Engineer: The target is a Pseudomonas RNA helicase, possibly a single domain of it: MTTDAKSVSDWMLAQIEKDGCLYQDDVVDHIVRAKSEVLLRENTEGNLVLGTTVLNAFKKLTPDSIVWVGPDKYWRWRVTEDEPGRNARG

The starting design is an antibody Fv: VH: QVQLVQSGAEVKKPGASVKVSCKGSGYTFTDYTIHWVRQAPGQRLEWIGEIKPSNGRTKYNQKFKGRVTLTVDISASTAYMELSSLRSEDTAVYYCARSFFIGGAFRLDIWGQGTLVTVSS VL: DVVMTQSPLSLPVTPGEPASISCRSSQSYVGNVANSYFNWYLQKPGQSPQLLIYGGSNRASGVPDRFSGSGSGTDFTLKISRVEAEDVGVYYCMQYILGQATFGQGTKVEIK

Predicted complex (target, then binder):
Amino acid sequence: MTTDAKSVSDWMLAQIEKDGCLYQDDVVDHIVRAKSEVLLRENTEGNLVLGTTVLNAFKKLTPDSIVWVGPDKYWRWRVTEDEPGRNARG
Amino acid sequence: QVQLVQSGAEVKKPGASVKVSCKGSGYTFTDYTIHWVRQAPGQRLEWIGEIKPSNGRTKYNQKFKGRVTLTVDISASTAYMELSSLRSEDTAVYYCARSFFIGGAFRLDIWGQGTLVTVSS
Amino acid sequence: DVVMTQSPLSLPVTPGEPASISCRSSQSYVGNVANSYFNWYLQKPGQSPQLLIYGGSNRASGVPDRFSGSGSGTDFTLKISRVEAEDVGVYYCMQYILGQATFGQGTKVEIK
Repeated sequence: MTTDAKSVSDWMLAQIEKDGCLYQDDVVDHIVRAKSEVLLRENTEGNLVLGTTVLNAFKKLTPDSIVWVGPDKYWRWRVTEDEPGRNARG
Repeated sequence: QVQLVQSGAEVKKPGASVKVSCKGSGYTFTDYTIHWVRQAPGQRLEWIGEIKPSNGRTKYNQKFKGRVTLTVDISASTAYMELSSLRSEDTAVYYCARSFFIGGAFRLDIWGQGTLVTVSS
Repeated sequence: DVVMTQSPLSLPVTPGEPASISCRSSQSYVGNVANSYFNWYLQKPGQSPQLLIYGGSNRASGVPDRFSGSGSGTDFTLKISRVEAEDVGVYYCMQYILGQATFGQGTKVEIK
């Protein structure tokens, strides 16, 4: 399996189709198990999170259909009551 | 044959806890999310939460947050629901069901037989 | 909060006649996603719920063709073209949205 930002973003969308949502920690686990930690970064708290190449690929794949729920650290499908933009609170 | 088999009926007193099991067979247990749904007598189906067996990820109906814990034992292909601080209003049949997403559509395709939990003084 | 509202809540029918149940969600996905997460279930007396319709309109395995689903966005309809005695039970709509499954109140179909 070729593991790069494109393949990870495609996998991310498939998970959201399957489950309706996807937690960032689960994407990190996927990347770690694929031994592709170059796609990750540490945030200011020392936690592993997605690197910008994966985030940008995923944003390009899902520009209008997906929101990031910041407080709970997951992505889900957009609903009509969501505010404009990629960020949601719930 | 794909099936979910649940543990037997329970009678509990208020304030106690109950743990219901749900054993999957005939499929790869870690490939499907397990949902828990209850139904009080004469009432609608009410979603409790879900657990993804591959990583233990849970989501809970906010109504039950703090009282419900979902877990899995992958080696036994079994999911568990524990509900604490039981009240008489928790008397219900508790179901497990797996979600299935093939052909581009989400569904709860296989349901357990249900477990009656009775909470009475 | 997501609320699924069914109508009617009680539906007595004469065998051989049609039945129709509507369901409205207080939330909708943007675009065509809504149908992918919308289901109908039948709970026959004394049984677990069983999947009847998925994807808004697809019959589950073993479901007779007298059952049909339609709708989009927030409004969905289940129709039974000719009710049979074996169709009695409570029908629930459900949508998986905002990371949770939400069921309607149920429609009790019974023979009068």

How does it sit?

Analyst: Every structure and outcome here reflects a computational model's view of the interface, and none is a laboratory measurement. Numbering is sequential along each chain. On the heavy chain (HC), K52 and R57 form salt bridges with target D19 and D26, respectively. The light chain (LC) covers target R76 through E81, using backbone hydrogen bonds and packing around W77 and V79.

Engineer: What does LC G99I do in CDR-L3?

Analyst: It is predicted to bind better and becomes the current lead. Glycine has no steady contact, whereas isoleucine rests against target C21 and Y74. Covering that hydrophobic patch probably outweighs the packing lost between LC Y96 and target D19.

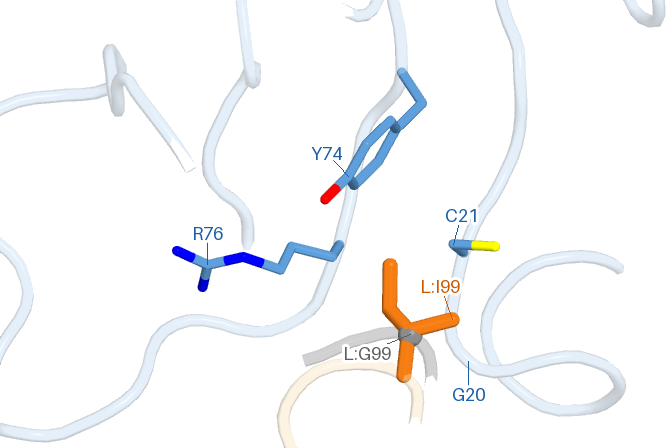
LC G99I near target G20, C21, Y74 and R76, with the old side chain gray, the new one orange and target residues blue. These views use one predicted model apiece and draw its polar contacts as dashes; the text counts only contacts that most of the models share.

Engineer: And HC R57G, in CDR-H2?

Analyst: Predicted affinity falls sharply. Arginine lies against target Y23 while pairing with D26, and glycine has no side chain for either job. The variant has no reliable pose, so that explanation is an inference.

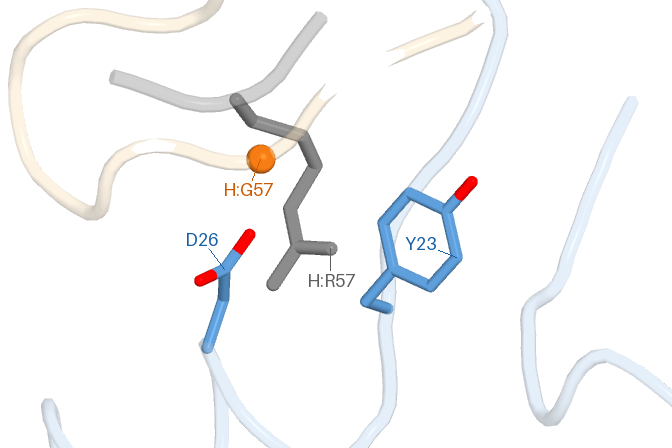
HC R57G with target Y23 and D26.

Engineer: How about HC R57W?

Analyst: It is inferior by the score. Tryptophan touches target D26 but gives up the salt bridge and the Y23 contact, and HC D31 loses its backbone hydrogen bond to target K18. Bulk seems a poor replacement for charge.

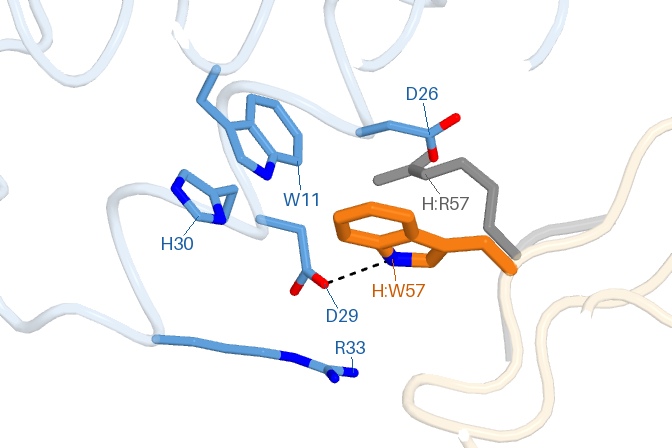
HC R57W, with the old binder overlaid on the new pose, near target D26, D29 and H30.

Engineer: And HC R57Q?

Analyst: This is predicted to bind worse, so arginine stays. The pose is too uncertain to read, but neutral glutamine cannot form a salt bridge with target D26, a likely handicap shared with glycine and tryptophan.

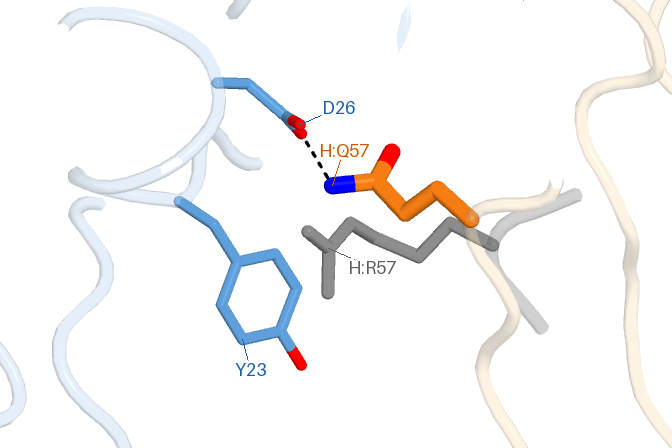
HC R57Q with target Y23 and D26.

Engineer: What happens with LC S28G, in CDR-L1?

Analyst: Predicted affinity is about level, and the current lead stands. Both residues hydrogen-bond to target T80 backbone to backbone, which requires no side chain.

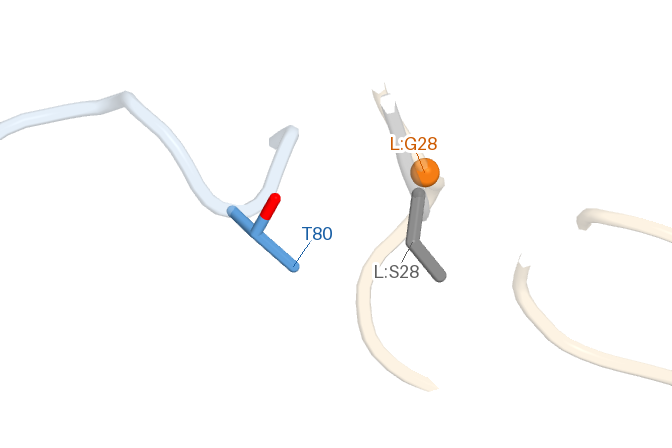
LC S28G beside target T80.

Engineer: What about HC R107G + LC S28M?

Analyst: The pair is superior by the score and is carried forward. Methionine keeps the backbone bond and adds packing against target T80. HC position 107, in CDR-H3, has no stable target contact before or after. The added packing may help, but this trial cannot apportion the credit.

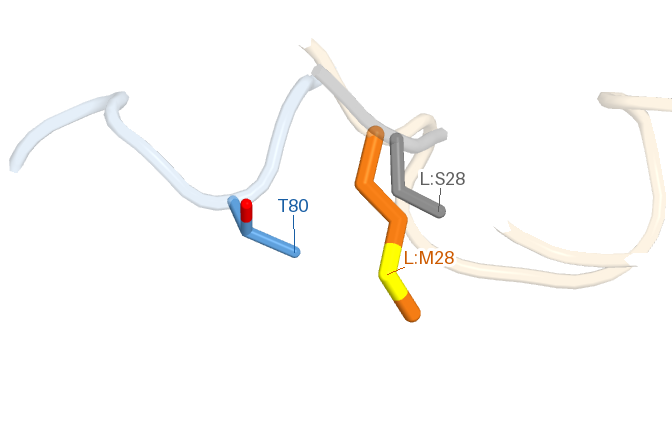
LC S28M beside target T80.

Engineer: How does HC F101Q fare in CDR-H3?

Analyst: Predicted affinity falls, so it is dropped. Phenylalanine lies across target E17 and K18. Glutamine keeps only K18, adding a hydrogen bond to its backbone. HC K59 also loses its contacts with target D19 and C21, so the cost may arise away from the substitution.

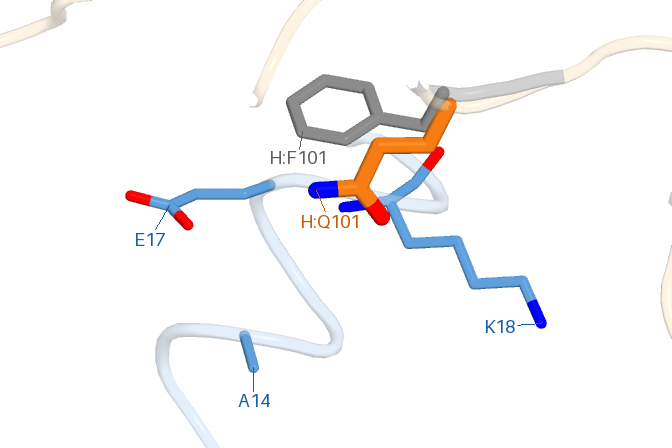
HC F101Q with target A14, E17 and K18.

Engineer: And LC M28S + LC L98G?

Analyst: Together they are predicted to bind worse, and neither is kept. Serine retains the backbone bond but sheds the packing on target T80, while glycine in CDR-L3 gives up leucine's contacts with target R76 and V79. Either loss could be responsible, and a hydrogen bond gained from LC Y96 to the target D19 backbone apparently does not compensate.

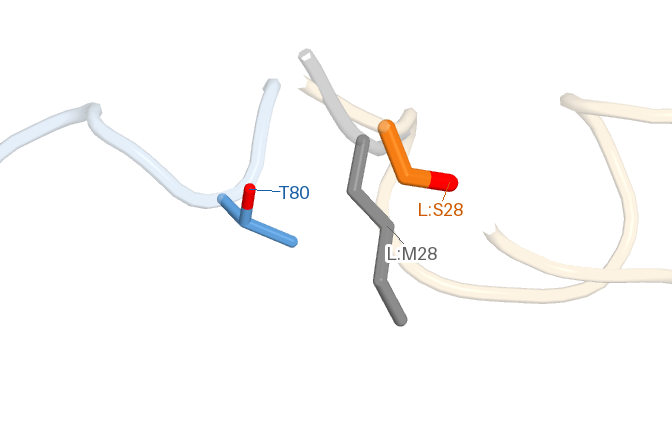
LC M28S beside target T80.

Engineer: What comes of HC K52N + HC R57L, both in CDR-H2?

Analyst: This variant is far inferior by the score and is set aside. Asparagine loses lysine's hydrogen bond to target Q15 and salt bridge with D19. Leucine still meets target Y23 but cannot pair with D26. Removing both charge pairs is the likely cause, though their shares are unknown.

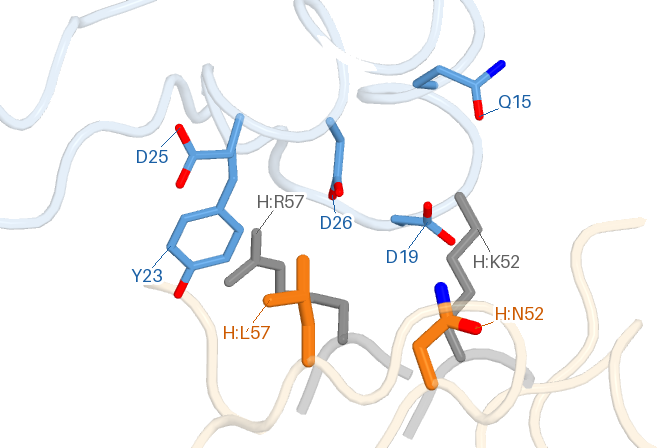
HC K52N + HC R57L with target Q15, D19, Y23, D25 and D26.

Engineer: What does HC T33N do in CDR-H1?

Analyst: Predicted affinity rises, making this the current lead. Threonine only grazes target D19, while asparagine's amide reaches farther and hydrogen-bonds to it. That seems to outweigh HC K52 now sitting near the like charge of target K18.

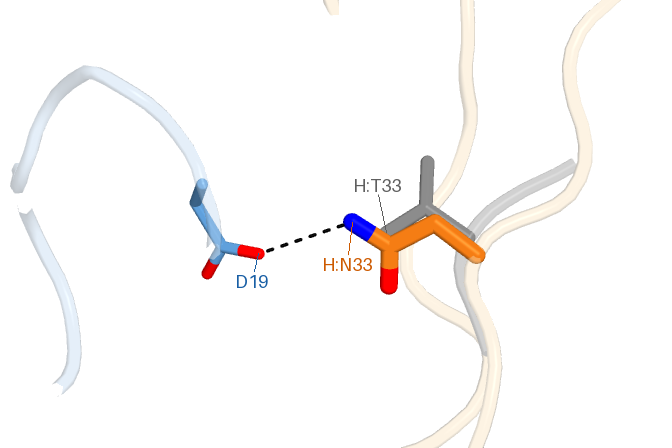
HC T33N beside target D19.

Engineer: And HC F101G?

Analyst: It is about equal by the score, so phenylalanine stays. The packing against target E17 and K18 shrinks to a faint touch on K18. The ring therefore seems dispensable, suggesting that glutamine's penalty comes from what it introduces or disturbs.

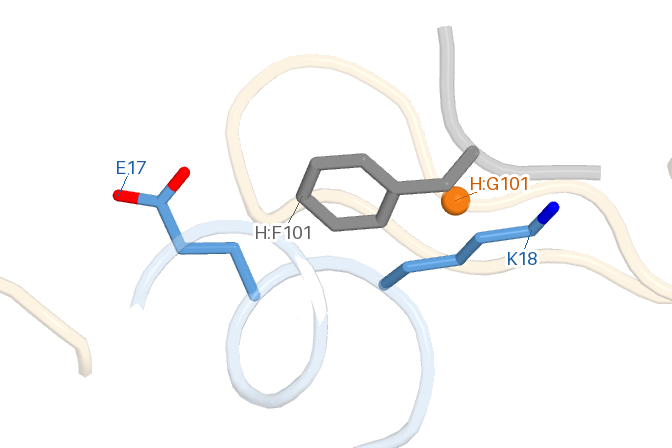
HC F101G with target E17 and K18.

Engineer: How about LC L98Q?

Analyst: It is predicted to bind worse, and leucine remains. Glutamine keeps the contact with target V79 but loses R76. Leucine's branched, nonpolar side chain probably fits that surface better, consistent with the trial containing LC L98G.

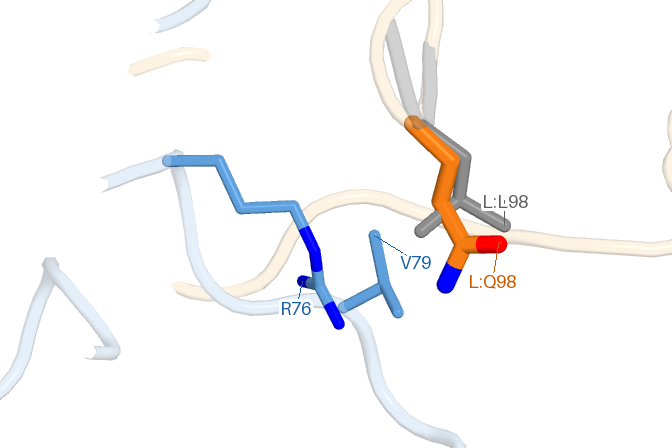
LC L98Q with target R76 and V79.

Engineer: What about HC F106T, in CDR-H3?

Analyst: It is superior by the score and joins the current lead. Either residue only brushes target K18, so the local contacts do not explain the gain. LC Y37 and LC Y96 both pick up packing against target G20, hinting that the smaller side chain lets the loops settle differently.

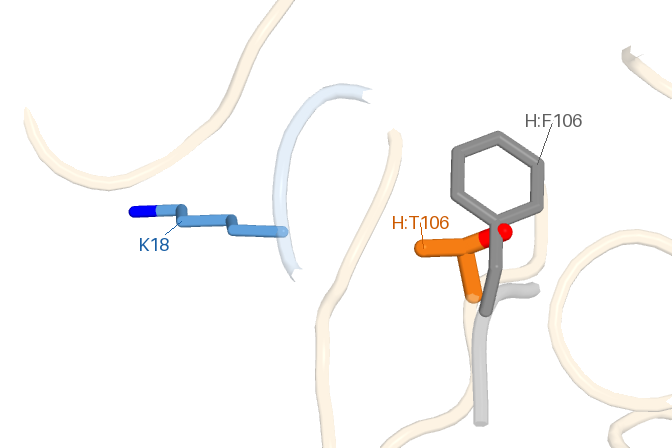
HC F106T beside target K18.

Engineer: How does LC Y37R do in CDR-L1?

Analyst: Predicted affinity falls, so tyrosine is kept. Arginine preserves the hydrogen bonds to the target backbone at I16 and E17 and adds K18. However, it loses the packing against target G20 and W77 and the hydrogen bond to W77, and LC Y96 also leaves target G20. Tyrosine's ring and hydroxyl appear better suited to bridging the target's helix and strand.

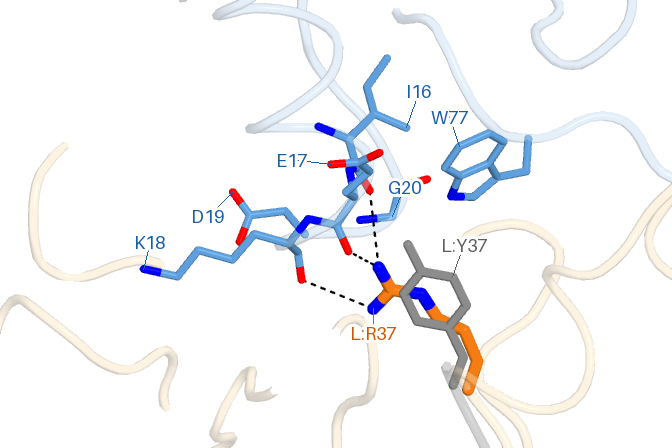
LC Y37R with target I16 through G20 and W77.

Engineer: And LC I97W, in CDR-L3?

Analyst: It is predicted to bind much worse and is not adopted. Both side chains contact target V79, but with tryptophan present, LC L98 loses that residue and LC Y29 gains it. The large ring may crowd its neighbors, although these shifts hardly explain so large a drop.

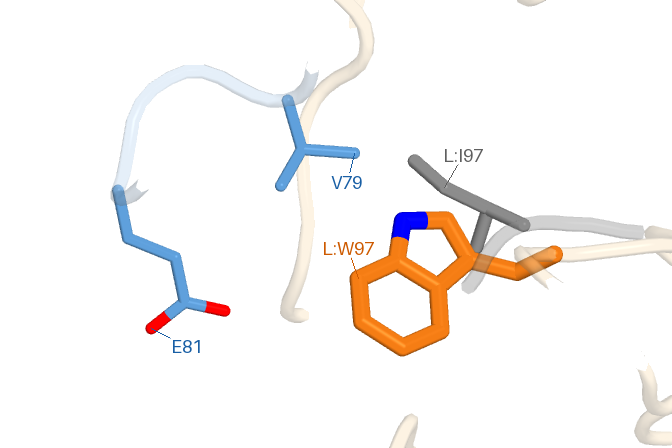
LC I97W with target V79 and E81.

Engineer: Which design is best overall?

Analyst: The one carrying HC T33N+F106T+R107G and LC S28M+G99I. It is predicted to bind far better than the start, with a confidently modelled interface. Its sequence is: VH: QVQLVQSGAEVKKPGASVKVSCKGSGYTFTDYNIHWVRQAPGQRLEWIGEIKPSNGRTKYNQKFKGRVTLTVDISASTAYMELSSLRSEDTAVYYCARSFFIGGATGLDIWGQGTLVTVSS VL: DVVMTQSPLSLPVTPGEPASISCRSSQMYVGNVANSYFNWYLQKPGQSPQLLIYGGSNRASGVPDRFSGSGSGTDFTLKISRVEAEDVGVYYCMQYILIQATFGQGTKVEIK

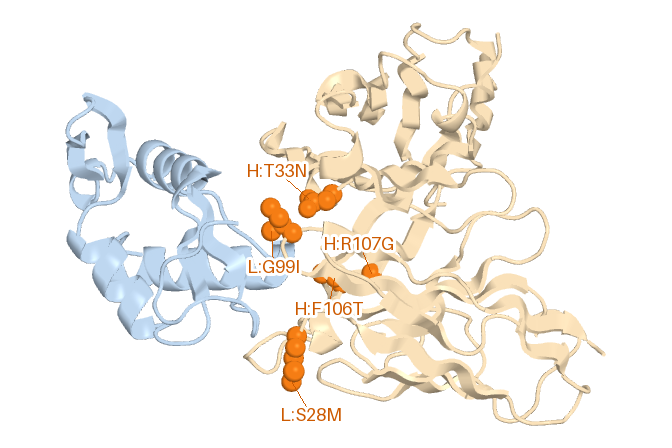
The final complex, with the target pale blue, the binder pale orange and side chains that differ from the start as orange spheres.

Engineer: So what does this target want from a binder?

Analyst: The predictions favor positive side chains at HC 52 and 57, facing target D19 and D26, with the clearest case for HC R57. They also favor a hydrogen-bond donor such as HC N33 beside target D19. On the light chain, they prefer Y37 against target G20 and W77, and branched aliphatic residues at LC 97 to 99, covering target V79, R76, C21 and Y74.

Threonine is favored at HC 106, perhaps indirectly, while LC M28 and HC G107 are supported only as a pair. HC 101 tolerates glycine but fares worse with glutamine. The predictions argue against neutralizing the CDR-H2 salt bridges, putting arginine at LC 37 or glutamine at LC 98, and enlarging LC 97 to tryptophan.